Researcher: This site on barwin, a barley protein, mixes aromatic rings with amides, exposed backbone and a few charges. An antibody has to cover the greasy parts while leaving the polar groups with partners.

The target sequence is: QQANDVRATYHYYRPAQNNWDLGAPAVSAYCATWDASKPLSWRSKYGWTAFCGPAGPRGQAACGKCLRVTNPATGAQITARIVDQCANGGLDLDWDTVFTKIDTNGIGYQQGHLNVNYQFVDCRD

The starting antibody Fv is: VH: QVQLVQSGAEVKKPGASVKVSCKASGYDFTDSLIHWVRQAPGQGLEWMGYIYIRTRFIKYNEKFKGKATMTSDTSASTAYMELSSLRSDDTAVYYCARMPRHEGRTSHYWGQGTTVTVSS VL: DIVMTQSPSTLSASVGDRVTITCKASQSISKKLAWYQQKPGKAPKLLISDATTLQSGVPSRFSGSGSGTEFTLTISSLQPDDFATYFCQQDDKFPYTFGQGTKLEIK

Predicted starting complex, target first:
């Protein structure tokens, strides 16, 4: 499954600062119910994102899955793991581990969002 | 408390160069764009461009390409703008600013301005 | 480049007056317009973002309206502190551009 021209906002999860703990009070990720007990190597393998569409599984079924996220304006790509829900109709990318890696010209920061393409991919766990 | 403090006023002769500094404090310097804006005496404001500190990506207003050079020193939390081949019409106040745009919310911070006077 | 045209260039008014400053963009900028106040020797101060959003600490007598190409800044009851120059700025497309300014003077 994939989608193009998807709104991607950003969120400050601060994964490293919070020891990649999905259930930490400052994180409170939706997927923590099922994934908080995963080993650190799993939780920190990829940067984090919230997922709310438009194409793909909903709710718990999306948790732990991986997206290849592309900024088509620059060609920058990164793989992110779904750890949370959102309400923007697209993605809510962790600032430190995902958004800044593909917002290489600062336009996303300036605008408060990017328009991205994504594709579900094998996490290779 | 976010603060941008600029270097002091400069008087230069035509043909010289000037380098204006903009020291940031009160936030993570790498998480921002630093914009430069000039204002000639009695005139309006003119956007010159920005530098994205994290990647050092620079977007110049085409009018100032070749005139302005934007750089940064992350260890000093300082952005710089150098103007080359100064002419009398480069006389202006030069501001650095954070001017983020978020839907329904913005926080702008401006330096105090640096007056550059070019006279023979 | 998107041209921002303000009117009037100079406005004379008395304390207590309702004043209106207009800014016209040469093409649609949706609501991506800011209003600044600038006093002599000072950096511009942001009053309103996104055409209508009043910034923290800005008195409620200031308001903004408009979208597309025409925008208005209104001061409902002018105070002595309000005599200054006002600029609009679009932040829709690079290069960012400013209106030429409106000087608000005491009558």
């Amino acid at each position: 499954q994939q989608a193009n021209d998807v709104r991607a906002t950003y969120h400050y999860y601060r994964p490293a600062q919070n020891n990649w703990d999905l259930g930490a009070p400052a994180v409170s990720a939706y997927c923590a119910t099922w994934d908080a007990s995963k080993p650190l190597s799993w939780r920190s393998k990829y940067g984090w994102t919230a997922f709310c569409g438009p194409a793909g599984p909903r709710g718990q079924a999306a948790c732990g899955k991986c997206l290849r996220v592309t900024n088509p304006a620059t060609g920058a790509q990164i793989t992110a793991r779904i750890v949370d829900q959102c309400a923007n109709g697209g993605l809510d990318l962790d600032w430190d581990t995902v958004f800044t890696k593909i917002d290489t010209n600062g336009i996303g920061y300036q605008q408060g969002h990017l328009n991205v393409n994504y594709q579900f991919v094998d996490c290779r766990d | 408390q976010v603060q941008l403090v600029q270097s002091g006023a400069e008087v230069k002769k035509p043909g010289a160069s000037v380098k204006v500094s903009c020291k940031a404090s009160g936030y993570d310097f790498t998480d921002s764009l630093i914009h430069w804006v000039r204002q000639a005496p009695g005139q309006g404001l003119e956007w010159m461009g920005y530098i994205y500190i994290r990647t050092r990506f620079i977007k110049y207003n085409e009018k100032f390409k070749g005139k302005a050079t934007m750089t940064s020193d992350t260890s000093a939390s300082t952005a710089y703008m150098e103007l080359s081949s100064l002419r009398s019409d480069d006389t202006a106040v030069y501001y650095c600013a954070r001017m983020p745009r978020h839907e329904g919310r913005t926080s702008h911070y401006w330096g105090q301005g640096t007056t550059v006077t070019v006279s023979s | 480049d998107i041209v921002m045209t303000q009117s009037p260039s100079t406005l004379s008014a008395s304390v207590g007056d309702r004043v209106t400053i207009t800014c016209k963009a040469s093409q649609s900028i949706s609501k991506k317009l800011a209003w600044y106040q600038q006093k002599p020797g000072k950096a511009p101060k942001l009053l309103i973002s996104d055409a209508t959003t009043l910034q923290s600490g800005v008195p409620s007598r200031f308001s903004g309206s408009g979208s597309g190409t025409e925008f208005t800044l209104t001061i409902s009851s002018l105070q002595p502190d309000d005599f200054a120059t006002y600029f609009c700025q679009q932040d829709d497309k690079f290069p960012y551009t400013f209106g030429q300014g409106t000087k608000l003077e005491i009558k």

Modeller: Every structure and outcome here is a computed estimate, with no measurement behind it. Numbering is sequential along each chain rather than by an antibody scheme. Antibody residues are marked heavy-chain or light-chain, and the rest are barwin's.

Researcher: Heavy-chain H102 hydrogen-bonds to Y10 and rests against G112. What does H102T do?

Modeller: Predicted binding is probably reduced, so histidine stays. Threonine holds no lasting contact with barwin, perhaps because its short, branched side chain fits poorly beside Y10.

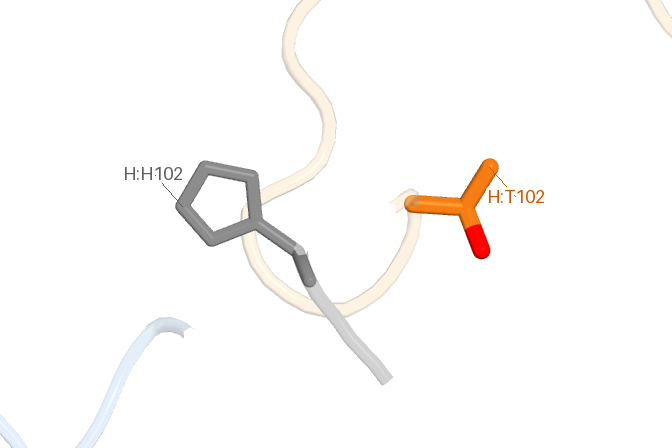
Heavy-chain H102T, with the old binder laid onto the new pose, the old side chain gray and the new orange; target residues, otherwise blue, are too distant to draw. Only one of the repeated predictions is pictured each time, with dashes for its possible hydrogen bonds; the discussion ignores those that don't recur across predictions.

Researcher: Heavy-chain L33 lies against G106, Y109 and Q110. What about L33H?

Modeller: It is far inferior by the score and is dropped. The prediction cannot place this variant reliably, so its contacts are unknown. A rigid, polar ring plausibly suits this patch less well than leucine's hydrocarbon.

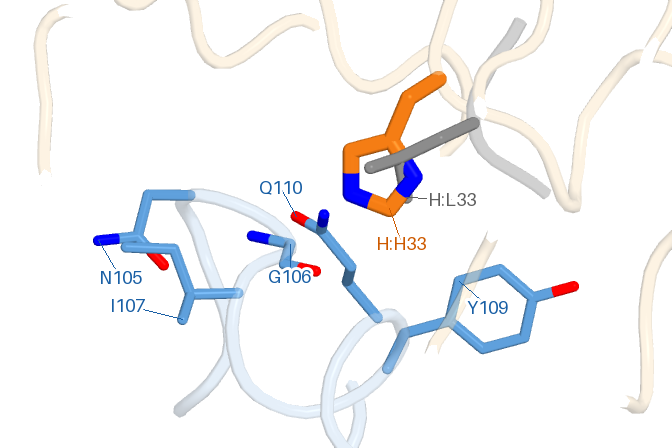
Heavy-chain L33H, with barwin's G106, Y109 and Q110.

Researcher: Heavy-chain P100, in CDR-H3, only grazes Q110. How does P100V fare?

Modeller: Predicted binding is greatly improved, making this the best design so far. Valine merely brushes Y10 and Y109, but contacts shift elsewhere. Heavy-chain D31 gains a salt bridge to R14 while nearing the like-charged D96, and heavy-chain Y50 moves from I107 to Q110. Heavy-chain H35 and R98 lose their hydrogen bonds to Q110 and Y109, respectively. Removing proline's backbone constraint may let the interface settle differently.

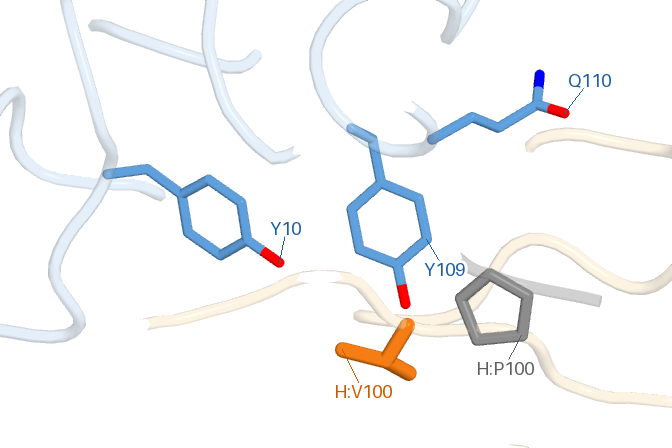
Heavy-chain P100V, with barwin's Y10, Y109 and Q110.

Researcher: With that valine in place, heavy-chain R101 hydrogen-bonds to the backbone of Q110, bonds to Y10 through its own backbone, and touches Q110 and Q111. And R101F?

Modeller: That edit is expected to hurt, so arginine stays. Phenylalanine meets Q111 and G112 and makes a backbone-to-backbone hydrogen bond with Q110. The cost may arise partly at a distance, since heavy-chain D31 loses its salt bridge to R14 and its hydrogen bond to W95.

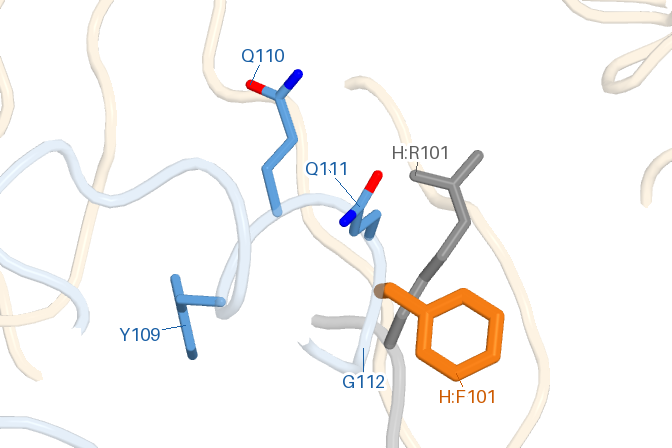
Heavy-chain R101F, with barwin's Q110, Q111 and G112.

Researcher: Heavy-chain M99 has only a glancing contact with Y109. Does M99T matter?

Modeller: Predicted binding is essentially unchanged, and methionine is retained. Threonine skims Y109 just as lightly, which suggests that neither side chain contributes much directly.

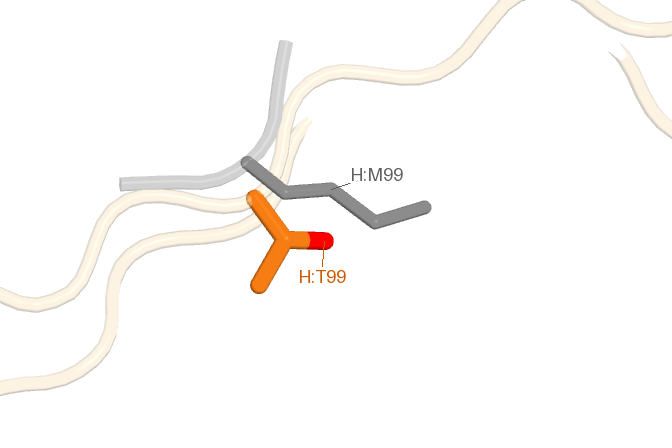
Heavy-chain M99T, with no target residue near enough to draw.

Researcher: Heavy-chain D28 sits just within reach of R14 and Q17. What happens with D28T?

Modeller: It is slightly superior by the score and is carried forward with P100V. Threonine keeps only a faint contact with R14, so the contacts do not explain the small gain.

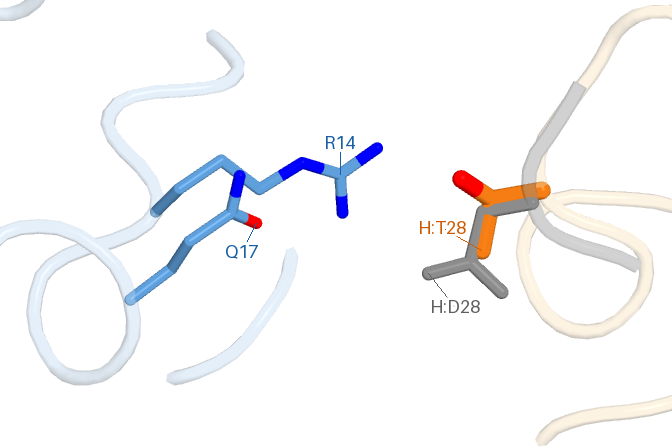
Heavy-chain D28T, with barwin's R14 and Q17.

Researcher: Heavy-chain F57 leans on N105. What about F57Y?

Modeller: This leaves predicted binding about the same, and phenylalanine stays. Tyrosine also leans on N105, so the shared ring seems sufficient.

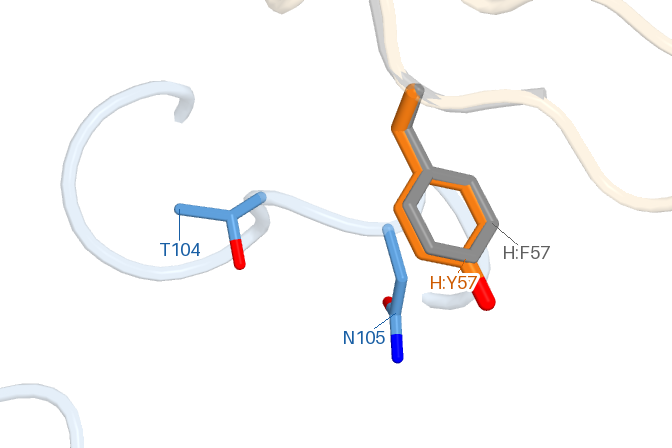
Heavy-chain F57Y, with barwin's T104 and N105.

Researcher: Heavy-chain R54 contacts W95 and T100 and forms a salt bridge with D96, while lying near the positive R14. How does R54P compare?

Modeller: Predicted binding is improved, and the edit joins the best design so far. Proline still contacts W95 and T100, and heavy-chain Y52 gains contact with D103. The salt bridge goes, as does a hydrogen bond from the backbone of heavy-chain D31 to Y109. Keeping the packing without repelling R14 may outweigh those losses.

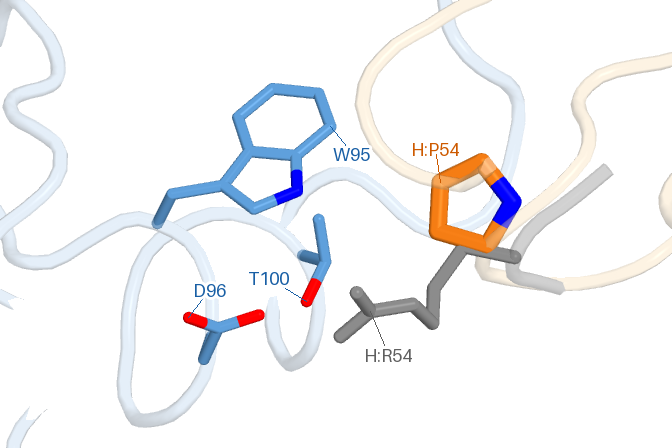
Heavy-chain R54P, with barwin's W95, D96 and T100.

Researcher: Heavy-chain H102 now sits against Y10 and Y12 and hydrogen-bonds to the backbone of Y10. What does H102V do?

Modeller: It is inferior by the score and is set aside. Valine keeps only the packing against Y10, while light-chain F94 and Y96 stop packing against I107 and Q110, respectively. Like threonine, valine branches next to the backbone, a shape this loop position may accommodate poorly.

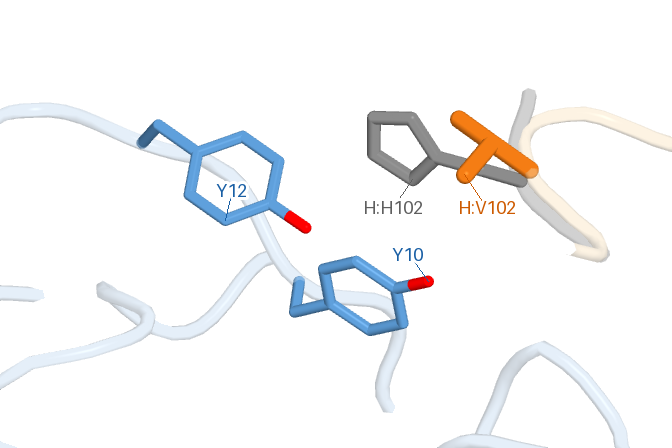
Heavy-chain H102V, with barwin's Y10 and Y12.

Researcher: Heavy-chain R101 still bonds to Y10 and Q110 and touches Q111. How does R101F fare with D28T/R54P present?

Modeller: Here predicted binding is roughly unchanged, and arginine remains. Phenylalanine contacts only Q111, but this time heavy-chain D31 keeps its partners. That may explain the different outcome, and it suggests that arginine's value depends on its surroundings.

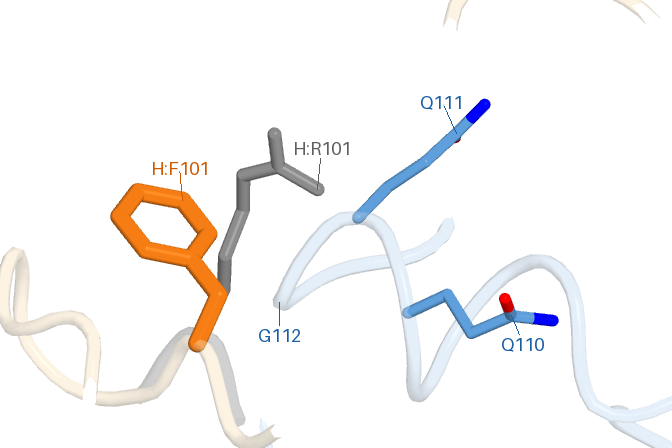
Heavy-chain R101F, with barwin's Q110, Q111 and G112.

Researcher: Back at heavy-chain H102, with its contacts to Y10 and Y12, what about H102N?

Modeller: The variant is about level by the score and is not adopted. Asparagine packs only against Y10, and the same light-chain contacts disappear as with valine. Those losses alone therefore cannot explain valine's result, and branching near the backbone is the likelier problem.

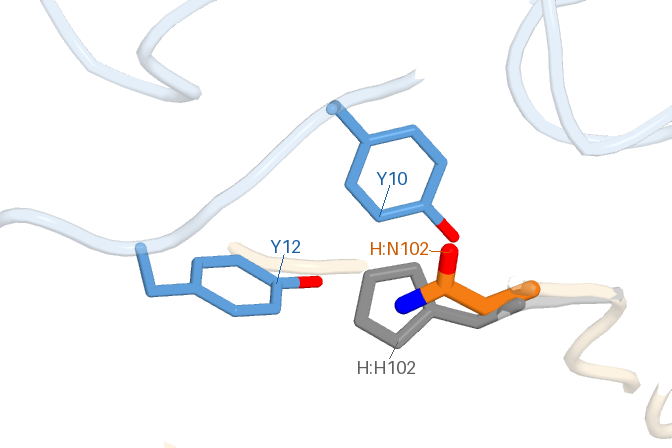
Heavy-chain H102N, with barwin's Y10 and Y12.

Researcher: Heavy-chain Y52 touches W95, Y109 and the loop from D103 to G106, and hydrogen-bonds to D103. What follows from Y52N?

Modeller: Predicted binding is sharply reduced, so tyrosine stays. Asparagine offers just a hydrogen bond to the backbone of T104, and heavy-chain P54 comes away from W95 and T100. A small amide probably cannot fill the space that the ring spans between loop and helices.

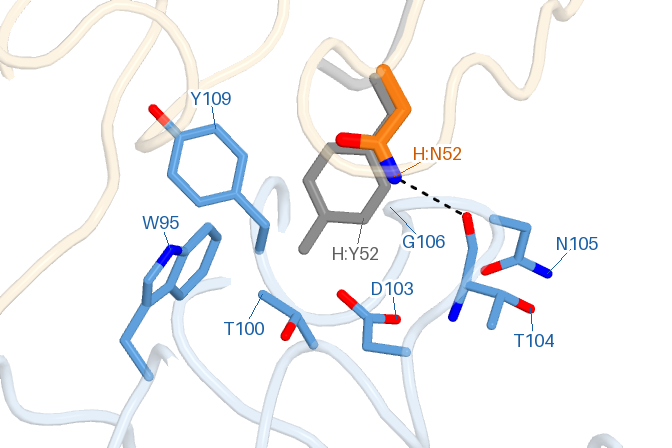
Heavy-chain Y52N, with barwin's W95, D103 to G106, and Y109.

Researcher: Heavy-chain F57 still rests on N105. What does F57Y do now that heavy-chain P54 is nearby?

Modeller: It is expected neither to help nor to hurt appreciably, and is left out. The ring keeps its place on N105, and the added hydroxyl apparently finds no partner on barwin.

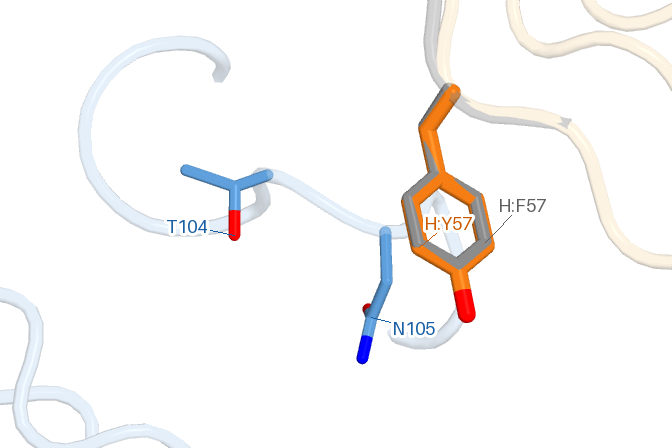
Heavy-chain F57Y, with barwin's T104 and N105.

Researcher: Heavy-chain H35 now makes only marginal contact with Q110. And H35S?

Modeller: Predicted binding is about unchanged, so histidine is kept. Serine has no persistent target contact, and light-chain Y96 loses its packing against Q110, seemingly at little cost.

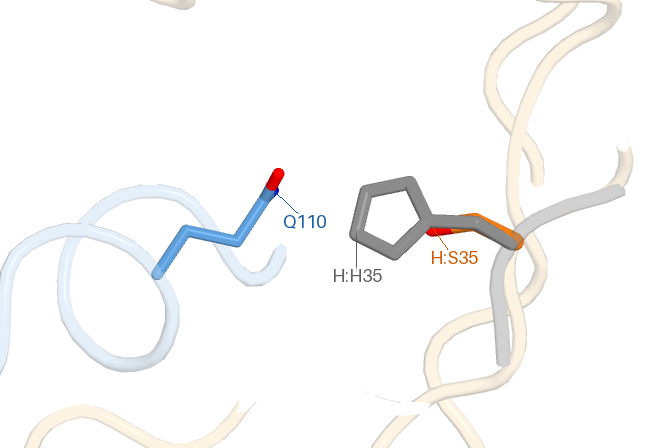
Heavy-chain H35S, with barwin's Q110.

Researcher: Which design ranks highest overall?

Modeller: The one carrying heavy-chain D28T/R54P/P100V. Its predicted binding is greatly improved over the start, and its interface is modelled with confidence.

Its sequence is: VH: QVQLVQSGAEVKKPGASVKVSCKASGYTFTDSLIHWVRQAPGQGLEWMGYIYIPTRFIKYNEKFKGKATMTSDTSASTAYMELSSLRSDDTAVYYCARMVRHEGRTSHYWGQGTTVTVSS VL: DIVMTQSPSTLSASVGDRVTITCKASQSISKKLAWYQQKPGKAPKLLISDATTLQSGVPSRFSGSGSGTEFTLTISSLQPDDFATYFCQQDDKFPYTFGQGTKLEIK

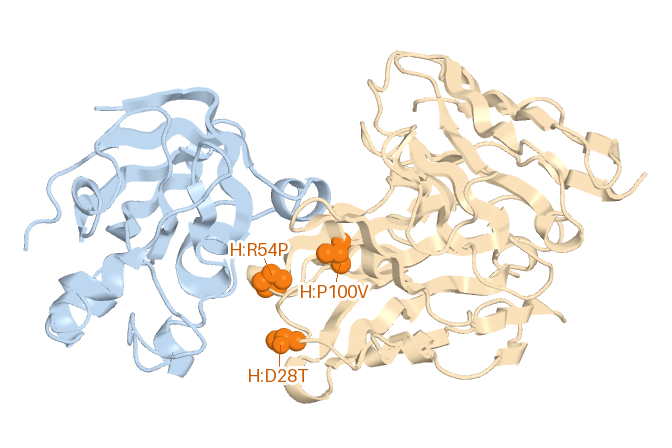
The whole final complex, with barwin pale blue, the antibody pale orange and the side chains that differ from the start as orange spheres.

Researcher: What does this target want from a binder?

Modeller: The predictions favor a large aromatic at heavy-chain 52 and a nonpolar side chain at heavy-chain 33, here tyrosine and leucine, both covering G106 and Y109. They prefer valine to proline at heavy-chain 100, but compact, neutral proline to arginine at heavy-chain 54, beside W95 and T100. Threonine has a slight edge over aspartate at heavy-chain 28.

Around that core, heavy-chain D31 pairs with R14, heavy-chain Y50 and T55 bond to the backbone of N105 and T104, and light-chain F94 and Y96 meet I107 and Q110, though no variant tests these positions. Heavy-chain 35, 57 and 99 tolerate the replacements tried.

In CDR-H3, the predictions favor histidine or asparagine at heavy-chain 102, against Y10, and arginine as the safer choice at heavy-chain 101. They argue against valine and probably threonine at heavy-chain 102, and most strongly against histidine at heavy-chain 33, asparagine at heavy-chain 52 and proline at heavy-chain 100.